Student: Which surface does the binder cover? The target is a bacterial DUF2790 domain-containing protein, and the binder is a 91-residue minibinder.

Target: MNVSKYLVAFVLLGGASFAQAKVSVEKLNEKYQNESTVTMREYAASTGKPAPLIRDYAYGMKIDVAKLVHTTKDISTCGNFKKIMSYEDSQGTLHSVRYTMQGQCVNQR

Starting binder: DPPFEPRGEPVLWLSPDSSPAARRAIRRFVREFLRRGRVSRRELRRYRRRFRRIARRHGVDRVMFLVPIRAADGEELTAQFAYRAGDEEEQ

This is the structural model for those sequences.
């Protein structure tokens, strides 16, 4: 596995502030985006297709999902976080869209 | 408790092996959700649980439903409803 899980664990003792949690989410957003980019580059190469650029999902955007290829993991947070969904459209073209999800906490009622 | 307002068609994808009954149940859920006016964060959580339960009950392998929403402060977000057989068994 990796030592980075232990680095996250050492933070659990503090009265972690809102600023601390926000920084952790931003790092995970970047990490998962990098993982998505690598995964889709490999997938694109294996299928002989151009690797997709990541585009922000915009209100009203037309999304044609014929095959769901990859999605990034959820981030455990009270605030917002980014997700990337990568897919083939009905013409076989690869796409990656990034969208913002709301985190879930009891106190966000 | 600001309302969210879906615009255009939502993104809905079901694994191709889903049964007609599963497709009907999921589409009914989608219609019911999209007709809903204001939805609290707590209500959204309950809708997500119900979505997963429907998908599981009908043996759906994988399903994804995304809908744009607007938060109380005007921020544009996306509500995601997702289910994947086996993920909950990563246990």
């Amino acid at each position: 596995m990796n030592v980075s899980k232990y680095l996250v664990a050492f933070v659990l003792l503090g009265g972690a502030s809102f600023a601390q949690a926000k920084v952790s989410v931003e790092k995970l957003n970047e990490k998962y985006q990098n993982e998505s980019t690598v995964t889709m580059r490999e997938y694109a190469a294996s299928t002989g297709k151009p690797a997709p650029l990541i585009r922000d999902y915009a209100y009203g955007m037309k999304i044609d999902v014929a095959k769901l290829v990859h999605t990034t993991k959820d981030i455990s947070t009270c605030g917002n976080f980014k997700k990337i969904m990568s897919y083939e459209d009905s013409q076989g073209t690869l796409h990656s869209v990034r969208y913002t999800m709301q985190g879930q906490c009891v106190n966000q009622r | 408790d600001p309302p969210f307002e879906p615009r255009g068609e939502p993104v809905l994808w079901l694994s191709p092996d889903s049964s007609p009954a599963a497709r009907r149940a999921i589409r009914r859920f989608v219609r019911e959700f999209l007709r809903r006016g204001r939805v609290s964060r707590r209500e959204l959580r309950r809708y997500r649980r119900r979505f997963r339960r429907i998908a599981r009950r009908h043996g759906v392998d994988r399903v994804m439903f995304l809908v744009p929403i607007r938060a109380a402060d005007g921020e544009e977000l996306t509500a995601q409803f997702a289910y994947r057989a086996g993920d909950e068994e990563e246990q």

Tutor: Mostly strands, including target L68, M85 and Y99 through Q102, plus loops bearing Y57, Y59, I63 and V65. All structures and binding changes here come from a model's predictions, not from measurements. Each design alters the reference, our best binder so far.

Student: What does W13Q do, in the binder's second strand?

Tutor: It is predicted to bind far worse. W13 rests against target V65 and L68 and hydrogen-bonds to the A66 backbone. With glutamine, the model cannot place the binder reliably, suggesting that the broad ring is an anchor.

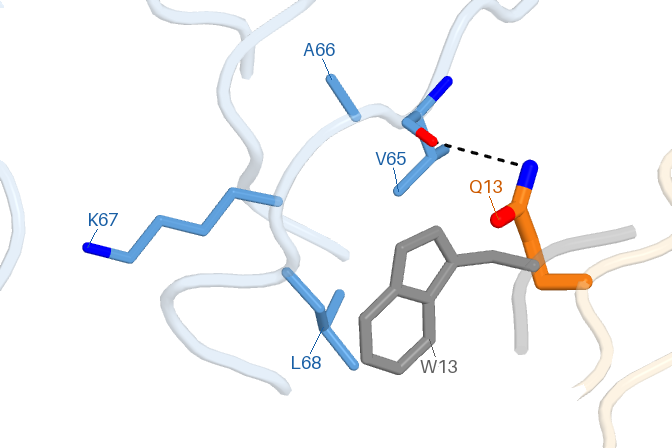
W13Q beside target V65, A66, K67 and L68, with the old side chain gray, the new one orange and target residues blue. In every panel, a dashed line is a polar contact in that particular model; some don't hold up in repeat predictions, and the text doesn't count them.

Student: And R62N, in the third strand?

Tutor: Predicted binding is worse. Arginine lies against target L68, while asparagine makes no lasting contact, probably because it is too short.

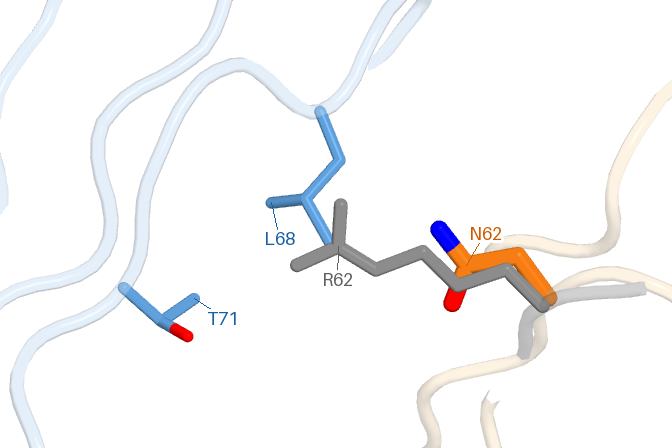
R62N with target L68 and T71.

Student: What about R41Y in the second helix, with T78H in the fourth strand?

Tutor: This design is predicted to bind better and becomes the reference. R41 hydrogen-bonds to target Q102, whereas Y41 leans on Q104. H78 keeps threonine's contact with target Y99 and its backbone hydrogen bond to T100, and its ring also reaches Y57. Elsewhere, binder V11 gains target V65, and binder M64 gains M85. Neither swap can be credited alone.

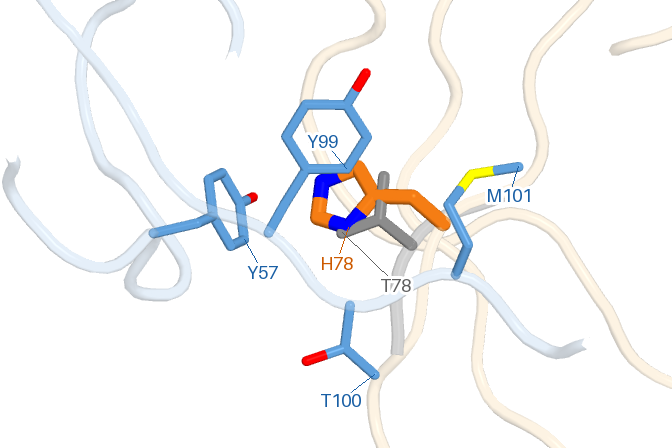
T78H with target Y57, Y99, T100 and M101.

Student: How do V11T, in the second strand, and R62D fare?

Tutor: Far worse, by prediction. V11 touches target I63 and V65, but the more polar threonine keeps only V65. D62 loses both arginine's contact with target L68 and the hydrogen bond it makes to T71 in this reference. Either swap could contribute.

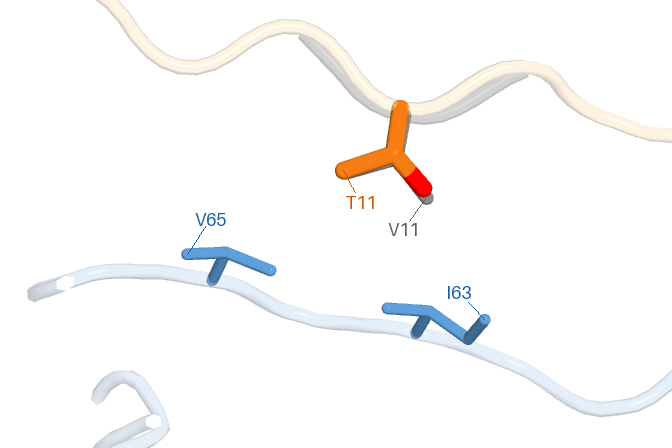
V11T with target I63 and V65.

Student: Suppose we combine R7E, in a loop, with R45Q, in the second helix?

Tutor: The pair is predicted to bind worse. Binder position 7 stays against target Y59 despite its reversed charge. R45 hydrogen-bonds to the target's Q108 backbone in the reference, while glutamine finds no steady partner. Lost reach may matter, though so may the charge changes.

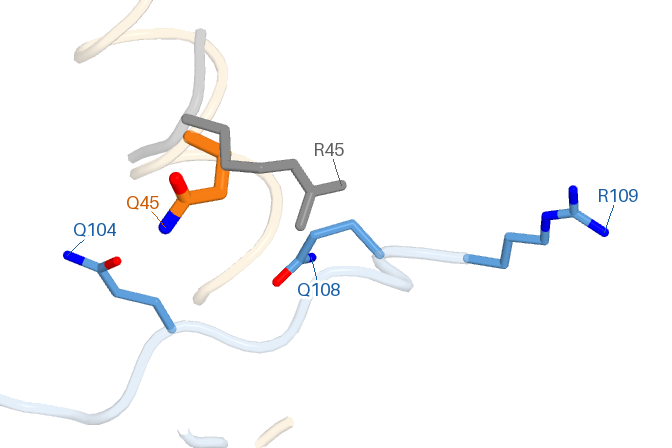
R45Q with target Q104, Q108 and R109.

Student: And R45F with E76R, in the fourth strand?

Tutor: Expected binding is much worse. Phenylalanine cannot donate the hydrogen bond to target Q108 and only grazes Q104. R76 sits more closely against target Y59 than glutamate does, but binder R62 loses its bond to T71. The swaps' effects cannot be separated.

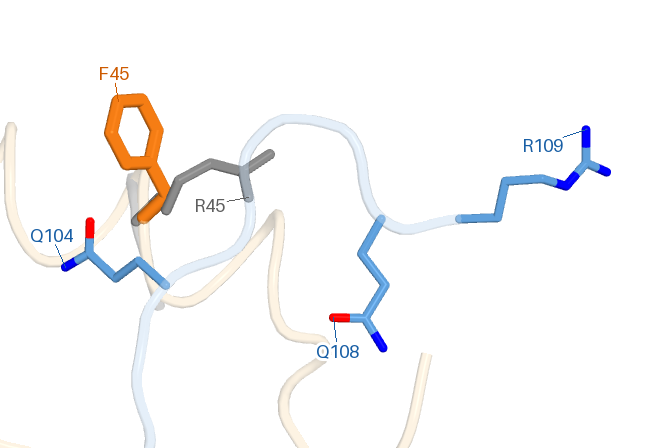
R45F with target Q104, Q108 and R109.

Student: What happens with M64D and E75D, in the third and fourth strands?

Tutor: They are predicted to bind far worse, with no dependable placement. In the reference, M64 lies against target L68 and M85, and E75 hydrogen-bonds to N80. A charge on that greasy patch is the likelier problem, although shortening E75 could contribute.

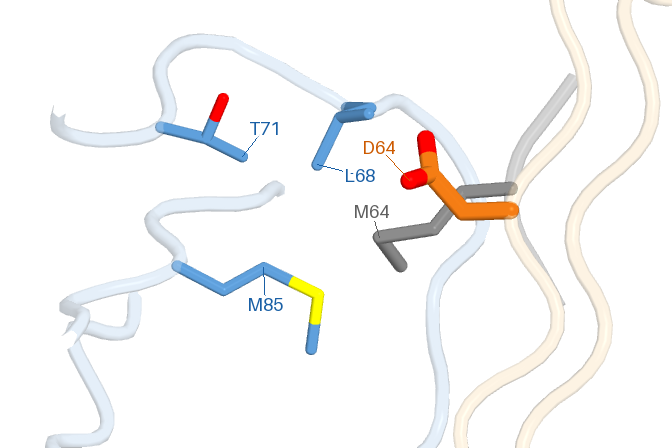
M64D with target L68, T71 and M85.

Student: What about R48K, in the second helix, with E75I?

Tutor: Predicted binding is about the same, so the reference stays. R48 only brushes target M101 and Q104, and lysine has no regular contact. I75 gives up the hydrogen bond to target N80, while binder E76 gains target Y57. That bond seems dispensable, unless other changes compensate.

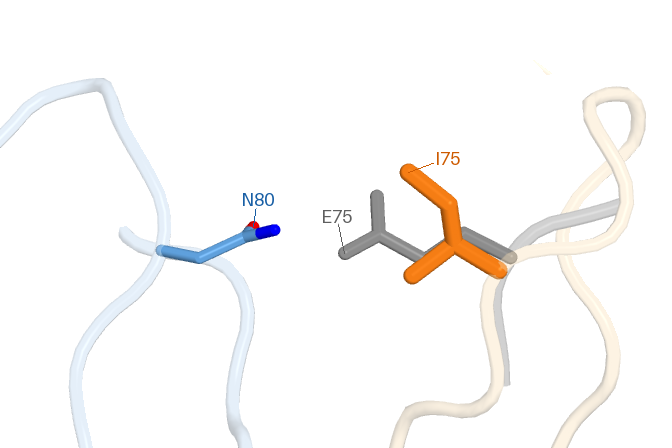
E75I with target N80.

Student: And R62Y with L66A, both in the third strand?

Tutor: The model predicts far worse binding and settles on no clear arrangement. In the reference, R62 meets target L68 and T71, and binder L66 fits against M85 and Y99. Alanine could leave a hollow there, but the tyrosine may also fit poorly.

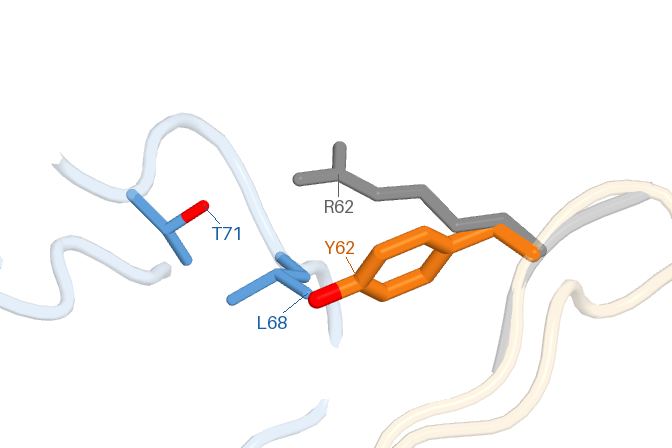
R62Y, with the variant laid onto the earlier design's pose, beside target L68 and T71.

Student: What does W13Q do in the present reference?

Tutor: It is again predicted to bind worse, though less severely. Glutamine touches target V65 and hydrogen-bonds to its backbone, but lacks tryptophan's contacts with L68 and A66. Binder R62 also loses target T71, and binder M64 loses M85. A replacement hydrogen bond apparently cannot make up for the ring.

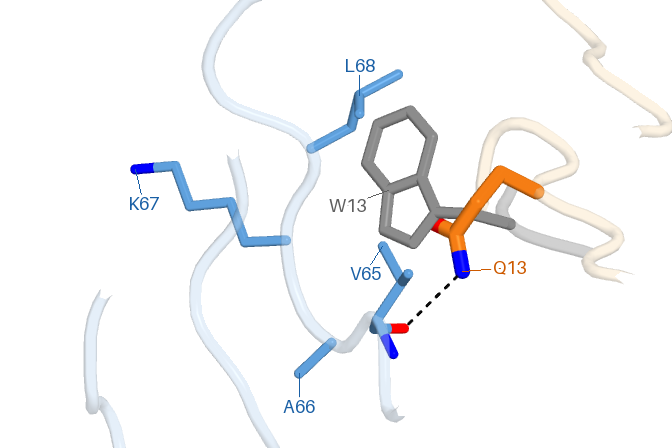
W13Q with target V65, A66, K67 and L68.

Student: How about I69Y, in the third strand?

Tutor: Essentially no change is predicted, and it isn't kept. Isoleucine has no consistent target contact, and tyrosine merely skims target Q102, which binder L77 stops touching. This position seems peripheral.

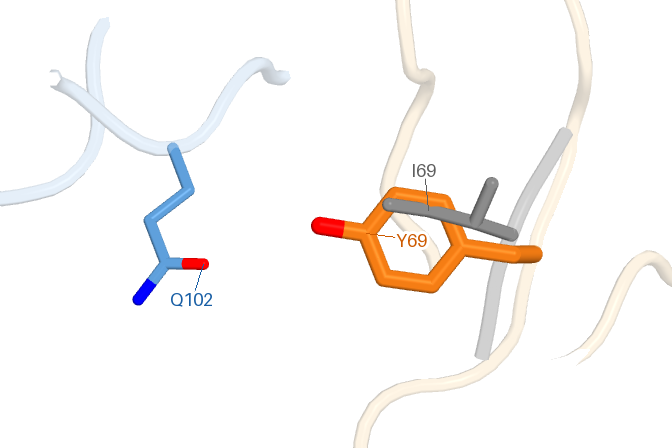
I69Y with target Q102.

Student: And L77H, in the fourth strand?

Tutor: That is predicted to bind far worse. Histidine keeps leucine's contacts with target T100 and Q102, and even adds a hydrogen bond to Q102. Binder E75 loses its bond to target N80, but the E75I design tolerates that, so the contacts don't readily explain the drop.

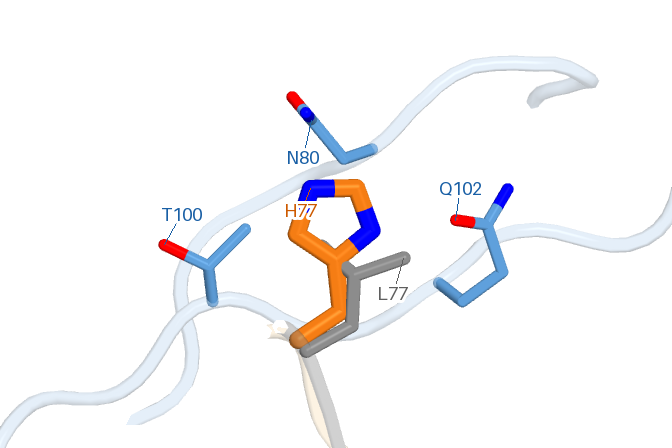
L77H with target N80, T100 and Q102.

Student: What about L77E with Q80F, on that same strand?

Tutor: Predicted binding is far worse, and the binder's placement becomes uncertain. In the reference, L77 covers target T100 and Q102, while binder Q80 touches K83 and M101 and hydrogen-bonds to Y99. Glutamate puts a charge on a nonpolar side chain's site, and phenylalanine cannot make glutamine's bond. Either might be responsible.

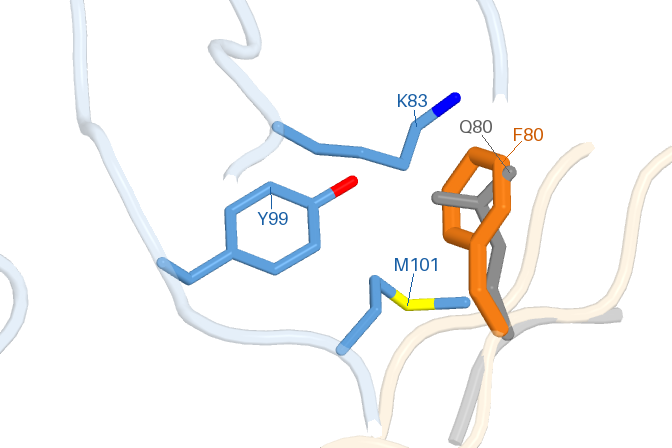
Q80F, with the variant laid onto the earlier design's pose, beside target K83, Y99 and M101.

Student: And F4M, in the first strand, with R62H?

Tutor: Together they are predicted to bind worse. Both F4 and M4 hardly reach target Q102. H62 loses the bond to target T71 and only brushes L68, so the shorter side chain there is the likelier cause.

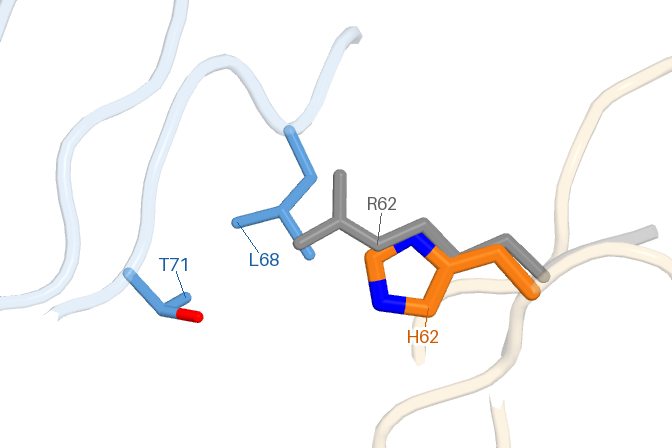
R62H with target L68 and T71.

Student: What does M64F do?

Tutor: It is predicted to bind better and becomes the reference. Phenylalanine meets target L68 and M85 just as methionine does, but its broad, rigid ring may fill this nonpolar patch more snugly. The gain comes even though binder R62 loses its bond to target T71 and binder L77 leaves Q102.

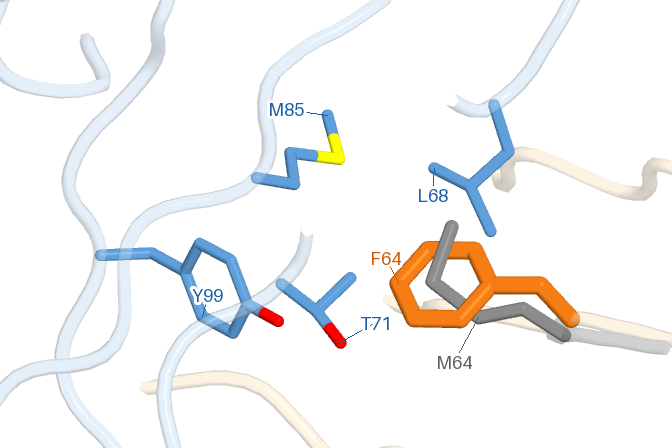
M64F with target L68, T71, M85 and Y99.

Student: And L66M, nearby?

Tutor: The prediction is far worse binding. Methionine retains leucine's partners, target M85 and Y99, while binder R7 loses target Y59 and binder L77 regains Q102. Those shifts hardly explain so large a drop. Perhaps leucine's branched shape fits better.

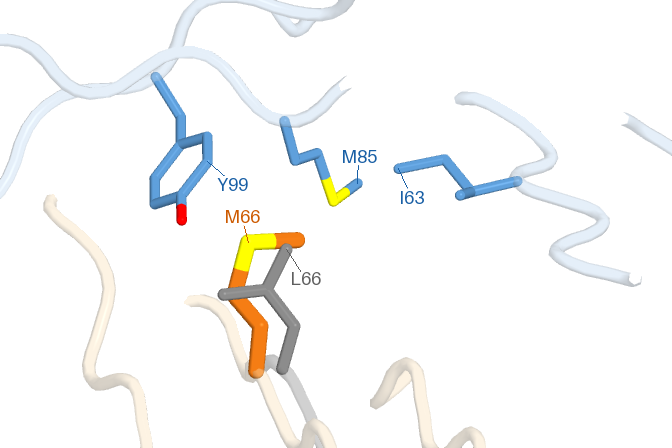
L66M with target I63, M85 and Y99.

Student: What about Y41I?

Tutor: It is predicted to bind worse. In this reference, Y41 lies against target Q102 and hydrogen-bonds to it. Isoleucine has no polar group and touches target V106 instead. Binder F4 and L77 pick up Q102, but apparently don't compensate.

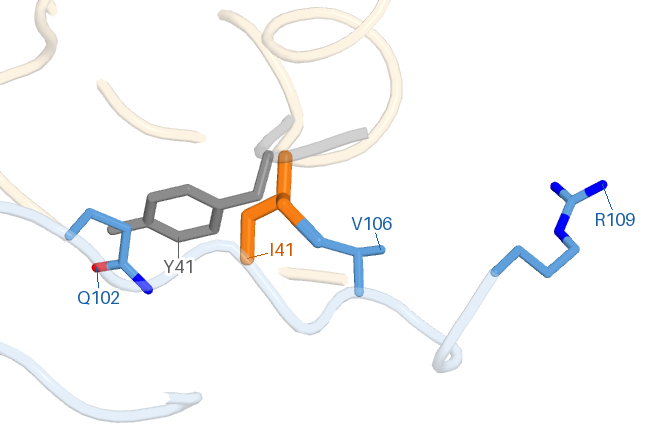
Y41I with target Q102, V106 and R109.

Student: Which design comes out best overall?

Tutor: The one carrying R41Y, T78H and M64F. It is predicted to bind far better than the start, with a confidently modelled interface.

Final binder: DPPFEPRGEPVLWLSPDSSPAARRAIRRFVREFLRRGRVSYRELRRYRRRFRRIARRHGVDRVFFLVPIRAADGEELHAQFAYRAGDEEEQ

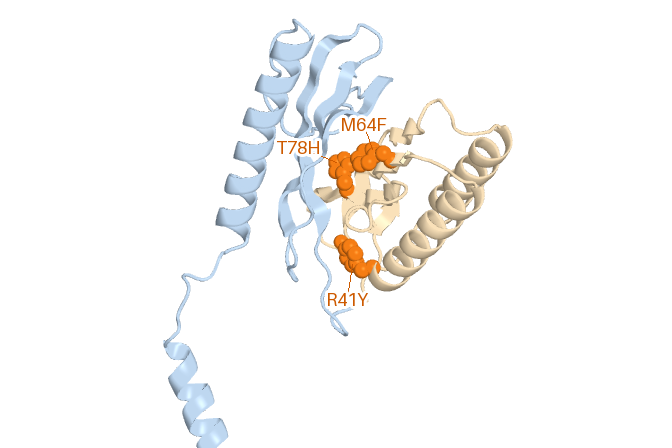
The final complex, with the target pale blue, the binder pale orange and side chains that differ from the start as orange spheres.

Student: So what does this target want from a binder?

Tutor: The predictions favor close nonpolar cover of target V65, L68, M85 and Y99. On the binder, that means tryptophan at 13, phenylalanine at 64 and leucine at 66. Valine at 11 extends the cover to target I63, though it is never changed alone.

Along the target strand bearing Y99 to Q102, they favor binder L77 against T100 and a backbone hydrogen bond from position 78. The best design has histidine there, reaching target Y57, and Q80 bonding to Y99, though neither is tested separately. Around the edges, they favor tyrosine over isoleucine at binder 41, near target Q102, and a long arginine at 62, beside L68. Arginine at 45 also looks worth keeping, on evidence from paired swaps. Binder positions 48, 69 and 75 seem more forgiving.

The predictions argue against putting polar or charged side chains at the binder's nonpolar contacts, or shortening R62. They also warn against assuming that an extra hydrogen bond or a similarly greasy side chain is safe, as L77H and L66M show.